Shaping a minibinder against a bacterial YceI family protein

A proline, its ring fused to the backbone, marks a loop on this bacterial YceI family protein. Beside it are an isoleucine and a set of strands rich in lysine. This patch is the site for a 63-residue helical minibinder.

Target: MNRLRLAGLAGLFALLSTPAFAAPGSMQLKGQAKWVSDAPVEKIVGTAEGTGELSIDLDDLTTLKGKITMPVESMKTGNGQRDEHLKGSDWLDAAQFPNIEFTVAEVKITQPTSGDPIKEAKVEVSGDFSLHGVTTRLTAPATLKWKGNQVKIATAFQIKLADYQVKGKSGVVGNKVGETIAIDVDIRGEIK

Starting binder: MSESPADRFLRLMIEAYRRVLGAPARGYDPSDYEFYREVLSEDELFAIGRRILDELEAARRRR

Predicted structure:
């Protein structure tokens, strides 16, 4: 099977010119985020669940587009009263702002595709991150891994709650909830 | 899905590498293990576990 390595053959493109429209495939991703608030009074470790409606051509990762949605109602801290307070009007106000969203705008390849049997690449993803009704431009590193049409996307980044006008009950973040929230996302799906 | 011999070998090699070297093997953190189980054949899983073991042994020789 050594002769089926077609990735480096420019002549093969010429032979396939008629069906050569390469279009991004769509994928519906599911997964989890883990988030950490580490303040002097209390460290909070939580989870959230989310979905992505994305598209990508794995032969050109800069074509990655779409949106990841994370319902505020999916957030859990292991404490039901804290979960209710976090979703309340003093914090994330889920009644008015039910979803955390990230919309992909630009993708820059930082480590090109390599690896076998799992392909891996690293990118820098920029986009609009919406939390608490406030949208900011966020840039985060991400790792894409895939075999065939099965894809995993992982990223880790930080946000500051003050940037999203989240002030807490006293109007000051810092003592009971950390000013900076560390976020790790792992989502998976299949390109169709 | 039950854990096959290949799954167990890979998991044990990932854990051993982290325990001995104080850091995960490059590209083989816990989230990689579950993805690998879902998408790789048994032979491919053994091969990855073997590569991790070989890297661990080489690192121990260098101190």
């Amino acid at each position: 099977m050594n002769r089926l390595r077609l990735a480096g053959l420019a002549g093969l493109f010429a032979l396939l010119s008629t069906p050569a429209f390469a279009a991004p495939g769509s994928m519906q991703l599911k997964g989890q985020a883990k988030w950490v608030s580490d303040a002097p009074v209390e460290k909070i470790v939580g989870t959230a669940e989310g979905t992505g409606e994305l598209s990508i051509d794995l032969d050109d990762l800069t074509t990655l587009k779409g949106k990841i949605t994370m319902p505020v109602e999916s957030m859990k801290t292991g404490n039901g009263q804290r979960d209710e307070h976090l979703k309340g009007s003093d914090w994330l106000d889920a009644a008015q702002f039910p979803n955390i969203e990230f919309t992909v705008a630009e993708v820059k390849i930082t480590q090109p595709t390599s690896g076998d049997p799992i392909k891996e690449a690293k990118v820098e993803v920029s986009g609009d991150f919406s939390l608490h009704g406030v949208t900011t431009r966020l840039t985060a590193p991400a790792t894409l891994k895939w075999k065939g049409n099965q894809v995993k996307i992982a990223t880790a980044f930080q946000i500051k709650l003050a940037d999203y006008q989240v002030k807490g009950k006293s109007g000051v973040v810092g003592n009971k909830v950390g000013e900076t929230i560390a976020i790790d996302v792992d989502i998976r799906g299949e390109i169709k | 899905m039950s854990e096959s011999p290949a799954d167990r070998f890979l998991r044990l090699m990932i854990e051993a590498y982290r325990r001995v070297l104080g850091a995960p093997a490059r590209g083989y953190d816990p989230s990689d293990y579950e993805f690998y189980r879902e998408v790789l054949s048994e032979d491919e899983l053994f091969a990855i576990g073997r590569r991790i073991l070989d890297e661990l042994e080489a690192a121990r020789r260098r101190r």

Nothing here is measured: both the structures and the outcomes are computed predictions. At the start, the binder's second helix lays F35 across the target's strands and pairs D32 with the target's K145 and K152, while its third helix offers E44 to the target's K147. Each variant is compared with the working design, the best one so far. Substitutions always refer to the binder.

1. Does F35L+L40I+E44Y do anything to predicted binding? Yes, it weakens it greatly. The variant cannot be placed reliably, so only the old contacts offer clues. F35 spans the target's strands around Q150 and K152, L40 meets its P117 and I118, and E44 pairs with its K147. Shrinking the ring and removing that charge could both be costly.

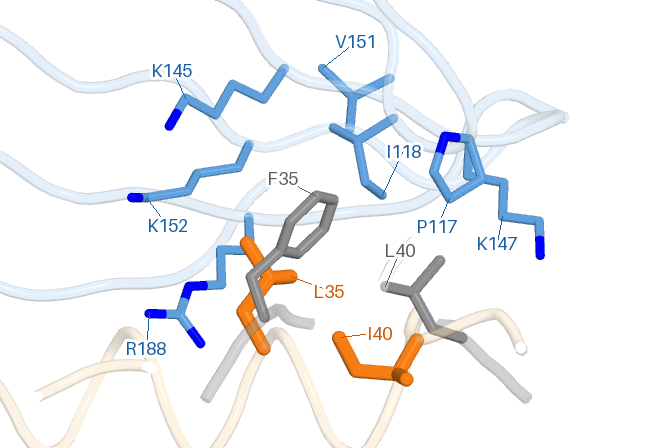
F35L and L40I, laid onto the earlier pose near the target's P117, I118, K147 and K152, with old side chains gray, new ones orange and target residues blue. Each close-up shows one of several predicted models, with close polar atoms joined by dashes; the text goes by what most predictions agree on, which may be fewer bonds.

2. Is the E38R+L40M+R51N variant predicted to strengthen or weaken binding? To weaken it, and again the pose is uncertain. E38, in the second helix, forms a salt bridge with the target's R188, so an arginine there may turn attraction into repulsion. The changes to L40 and the lightly engaged R51 could also contribute.

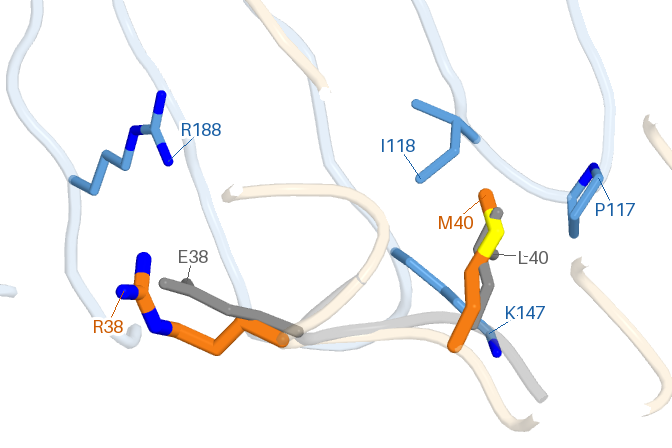
L40M and E38R with the target's P117, I118, K147 and R188.

3. Does G27D+A47R+I48F+R51Q weaken or strengthen modelled binding? It strengthens it, and this becomes the working design. In the loop before the second helix, D27 gains a salt bridge to the target's K122 and a backbone hydrogen bond to its K145, despite the nearby negative charge of its E120. On the third helix, F48 reaches the target's P117, Q51 hydrogen-bonds to its D116 backbone, and R47 makes no lasting contact. The benefit plausibly comes from a wider interface.

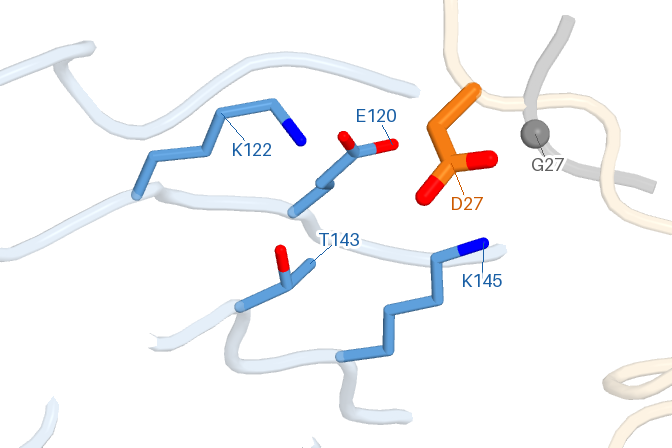
G27D with the target's E120, K122, T143 and K145.

4. Is the predicted effect of R37K+V39L+F48I+Q51E on affinity enhancing, neutral or detrimental? Detrimental. L39 keeps the valine's contacts with the target's K147 and Q150, I48 still reaches its P117, and position 37 stays clear. E51, however, loses the bond to the target's D116 backbone. Glutamate lacks glutamine's hydrogen-bond donor and brings negative charge toward an acidic residue, making it a reasonable suspect.

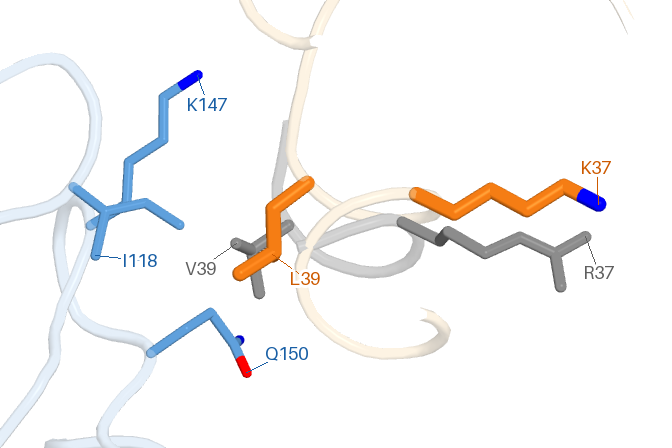
V39L and R37K with the target's I118, K147 and Q150.

5. Does D27E+D32E+E44L change predicted binding at all? Yes, it weakens it sharply, leaving no dependable pose. All the replaced residues form salt bridges with target lysines: D27 with K122, D32 with K145 and K152, and E44 with K147. Lengthening the aspartates may misplace their charges, while leucine removes the charge altogether.

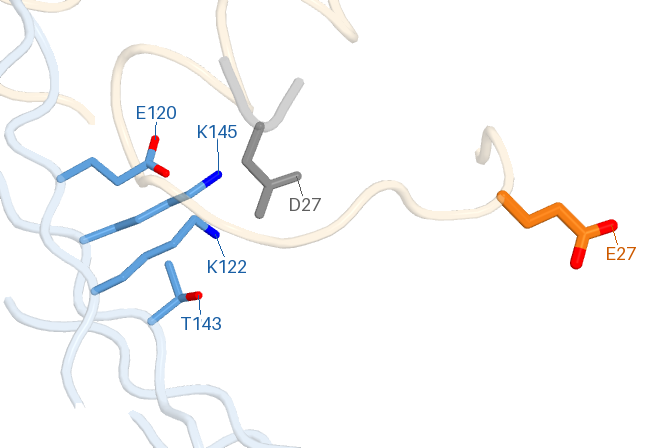
D27E, laid onto the earlier pose, with the target's E120, K122 and K145.

6. Is A23P+Y36F+R63Q expected to strengthen or weaken binding? To strengthen it, and all three substitutions are kept. Without its hydroxyl, residue 36 trades a hydrogen bond to the target's K145 for packing against it, while staying on the target's I118. Lysine's long hydrocarbon stem can suit a plain aromatic ring. The binder's F48 also reaches I118, and its D29 pairs with the target's K152. Positions 23 and 63 lie off the interface, though indirect effects remain possible.

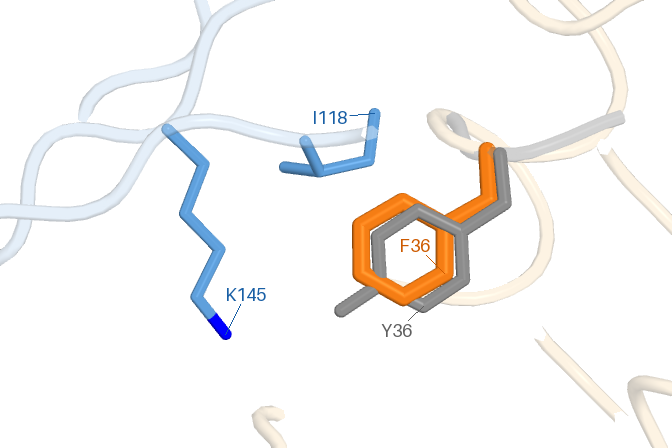
Y36F with the target's I118 and K145.

7. Does E34W+E38Q+Q51Y weaken or strengthen computed binding? It weakens it substantially. Q38 gives up the salt bridge to the target's R188, and W34 finds no stable partner. Y51 rests against the target's G115 and bonds to that backbone instead of D116's. The tyrosine evidently fits, but its new contacts may not repay what is lost.

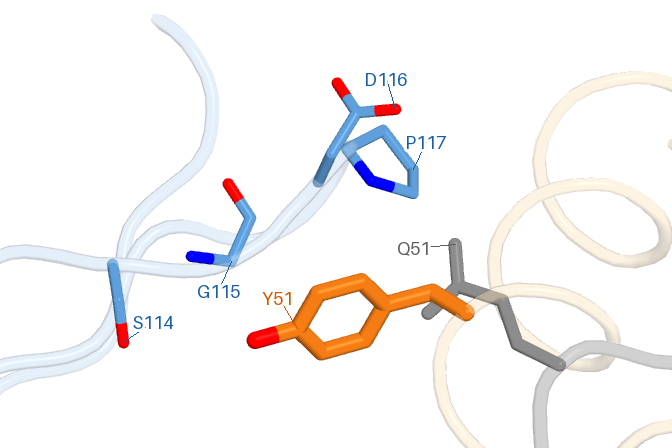
Q51Y with the target's G115, D116 and P117.

8. How does F48K+E55H+L56V rate for predicted affinity? It is enhancing, and becomes the working design. The contacts explain this poorly. K48 only grazes the target's P117, whereas phenylalanine covered P117 and I118, and positions 55 and 56 on the third helix remain out of contact. The binder's R26 gains a salt bridge to the target's D184, but its D29 loses one to the target's K152.

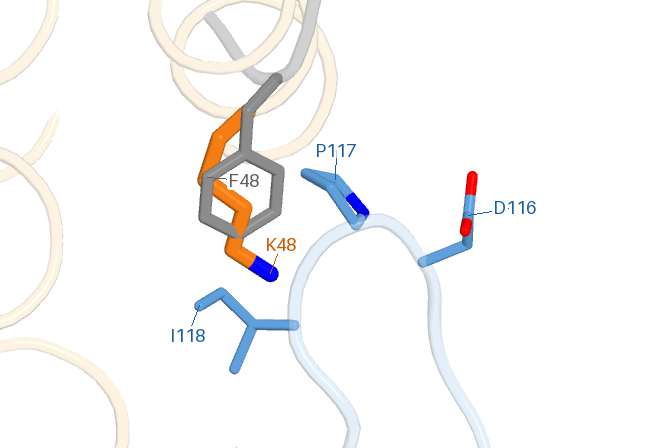
F48K with the target's D116, P117 and I118.

9. Does R18Q+P24D+V39I+K48F do anything to modelled binding? Yes, it strengthens it, and the set is carried forward. F48 again covers the target's P117 and I118, while I39 meets its K147 and Q150 with a slightly larger side chain. Positions 18 and 24 do not engage the target, but the binder's Y28 now settles against the target's E120 and K145, hydrogen-bonding to E120. Fuller packing and a reseated loop may both help.

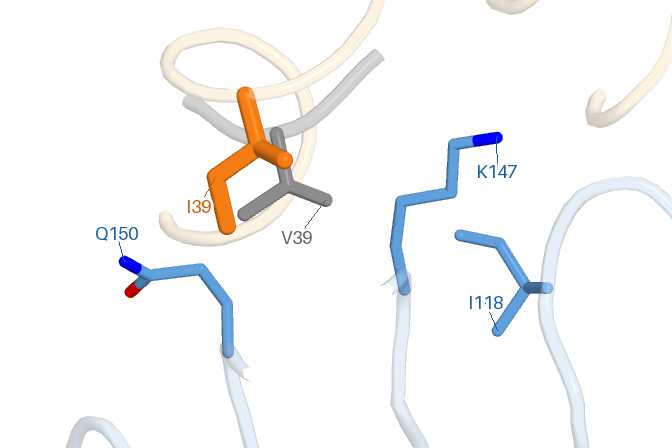
V39I with the target's I118, K147 and Q150.

10. Is the D27E+Y28M+L40M+Q51W variant predicted to bind more or less strongly? Much less strongly. E27 loses the salt bridge to the target's K122, and M28 cannot reproduce tyrosine's hydrogen bond to its E120. In the working design, Q51 bonds to the target's E120 and to the backbone of its D116 and I118, but W51 merely brushes this region. M40 keeps leucine's contacts, so the lost polar bonds seem the likelier cause.

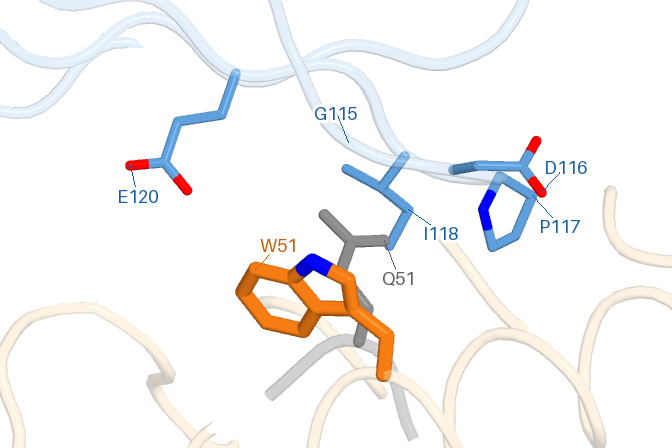
Q51W with the target's G115, D116, I118 and E120.

11. Does P30E+R37K+F46Y weaken or strengthen predicted binding? It weakens it. None of these positions contacts the target before or after, yet the binder's Y28 loses its hold on the target's E120 and K145. The binder's D27 and D29 also end up near target acids. Proline restricts the backbone, so replacing it at the start of the second helix may unsettle the preceding loop.

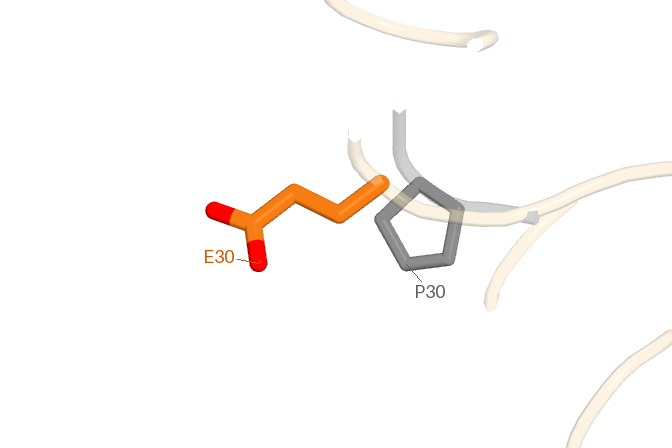
P30E, with no target residue close enough to be drawn.

12. Is E34K+I39L+F48Y+Q51V computed to be enhancing, neutral or detrimental for affinity? Strongly detrimental. L39 and Y48 keep their predecessors' partners, and K34 loses only a faint contact with the target's R188. Valine's short, nonpolar side chain cannot replace Q51's hydrogen bonds, and the binder's Y28 also leaves the target's E120 and K145. Those losses probably outweigh the retained packing.

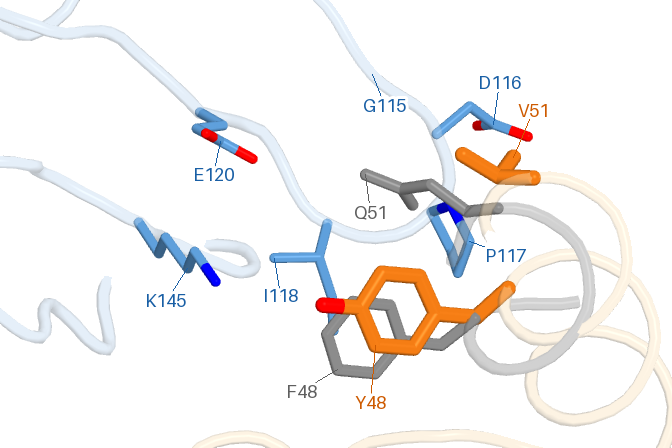
Q51V and F48Y with the target's D116, P117, I118 and E120.

13. Does S31W+F36Y+F48I+Q51R make any difference to expected binding? Yes, it weakens it. W31 lies against the target's Q32, D184 and D186 but forfeits serine's hydrogen bonds to its K152 and D186. Y36 bonds to the target's K145 while losing its W146 and K152, I48 no longer reaches its I118, and R51 retains only the bond to its D116 backbone. The binder's Y28 disengages too. New salt bridges elsewhere apparently do not compensate.

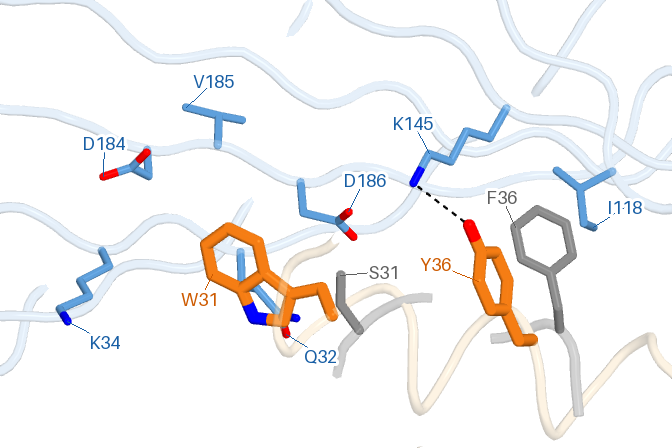
S31W and F36Y with the target's Q32, I118, K145, D184 and D186.

14. Is D7E+A16R+Y33F+F48I predicted to strengthen or weaken binding? To weaken it greatly. Of these positions only 48 touches the target, where isoleucine keeps P117 but loses I118. The binder's D27 also loses its bonds to the target's K122 and K145, and its Y28 the bond to the target's E120. Such distant effects suggest a shift in the binder's shape or seating, though the responsible substitution is unclear.

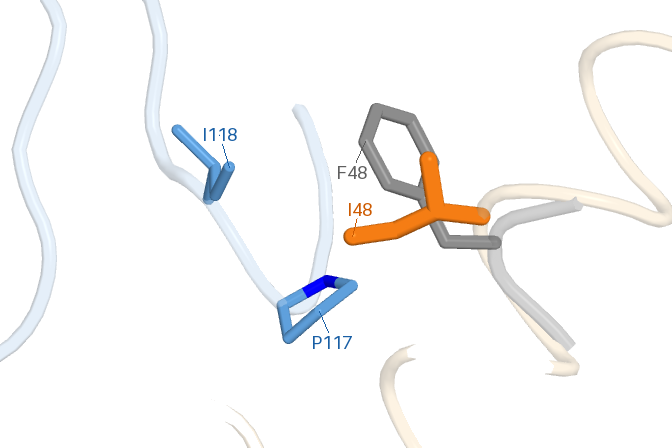
F48I, with the old binder laid onto the new pose, beside the target's P117 and I118.

15. Does D32N+E34M+F35H+F48V weaken or strengthen modelled binding? It weakens it severely, and no trustworthy pose emerges. N32 removes the charge that pairs with the target's K145 and K152, while H35 puts a smaller, more polar ring over the strands. V48 offers less surface to the target's proline loop, and position 34 was only marginally involved. Disturbing several central contacts together is probably too much.

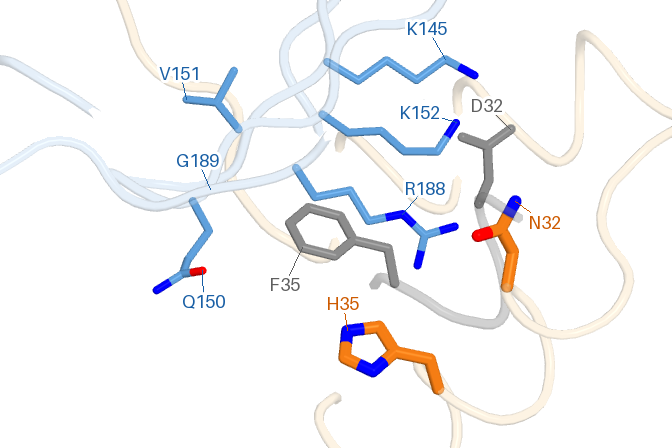
F35H and D32N, laid onto the earlier pose, with the target's K145, Q150, K152 and R188.

16. How would D27E+E34D+L40M+E44Q be classed for predicted affinity? As highly detrimental, with the pose unresolved. The substitutions look conservative, but Q44 cannot form a salt bridge with the target's K147, and E27 has already failed to hold its K122 in variant 10. M40 also changes the shape presented to the target's I118. Similar chemistry need not preserve a fit.

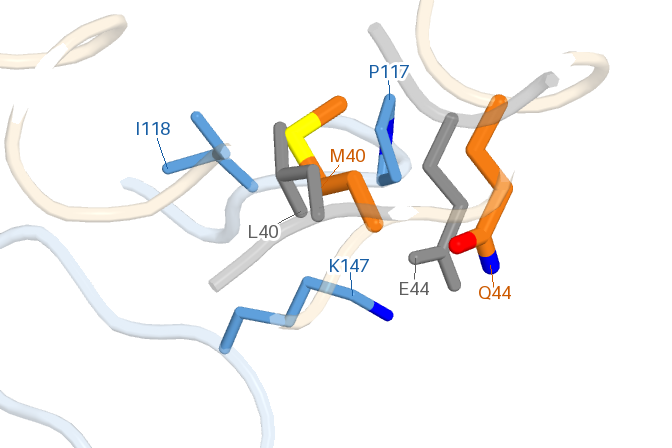
L40M and E44Q with the target's P117, I118 and K147.

17. Does D7E+P30E+F46Y do anything to computed binding? Yes, it weakens it. All three positions stay off the target, but the pattern of variant 11 returns: the binder's Y28 lets go of the target's E120 and K145, and its D27 and D29 approach like charges. Both variants contain P30E and F46Y, so these results alone cannot separate them.

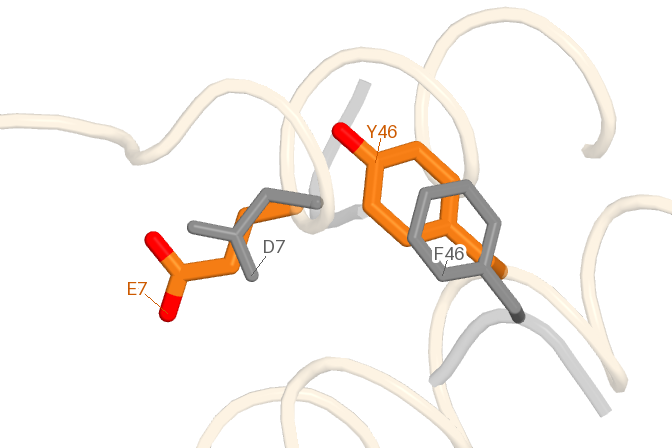
D7E and F46Y, with no target residue near enough to show.

18. Is the D7E+L21A+F46Y variant predicted to strengthen or weaken binding? Neither; it stays about the same, and the working design is unchanged. Positions 7 and 21 in the first helix and 46 in the third remain clear of the target. Since D7E and F46Y are tolerated here, P30E becomes the likelier cause of the losses in variants 11 and 17, unless L21A is compensating.

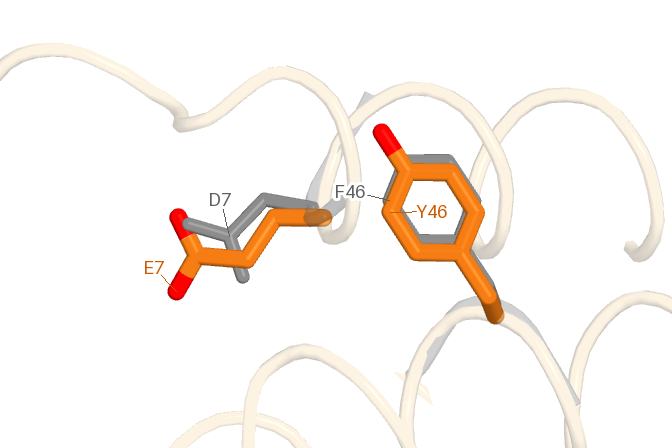
D7E and F46Y, with no target residue within drawing range.

The best design is variant 9, which builds on variants 3, 6 and 8. It is predicted to bind far better than the starting binder, with a confidently modelled interface.

Final binder: MSESPADRFLRLMIEAYQRVLGPDARDYDPSDYEFFREILSEDELFRFGRQILDHVEAARRRQ

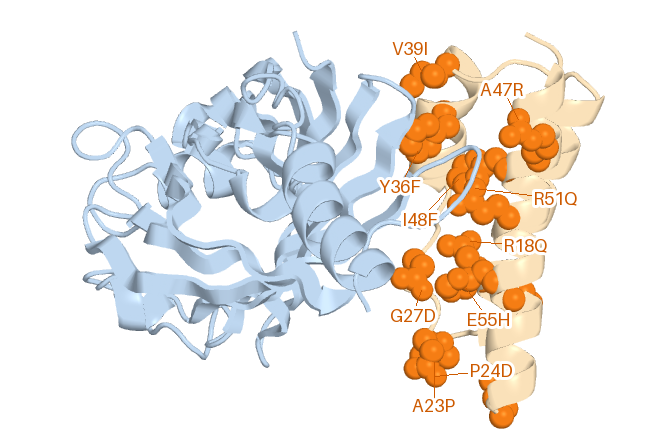
The final complex, with the target pale blue, the binder pale orange and side chains that differ from the start as orange spheres.

What does this target want? The predictions favor acidic side chains facing its lysines: the binder's D27 at K122, D32 at K145 and K152, and E44 at K147. They favor hydrophobic packing alongside these, with the binder's F35 and F36 across the target's strands, I39 against its K147 and Q150, L40 against its I118 and K147, and F48 over its P117 and I118. Position 48 has some latitude, since lysine appeared there in an improved variant.

Around the rim, the predictions favor well-placed polar groups. The binder's Y28 bonds to the target's E120, S31 to its K152 and D186, and Q51 to its E120 and loop backbone, while R47 pairs with its D116. Keeping the binder's P30 appears to help Y28 stay seated.

The changes to avoid are lengthening the aspartates at 27 and 32, removing the acids at 32, 38 or 44, shrinking F35, and replacing Y28, L40 or Q51. Because substitutions always came in groups, these preferences are inferred from the combined predictions, and none is established alone.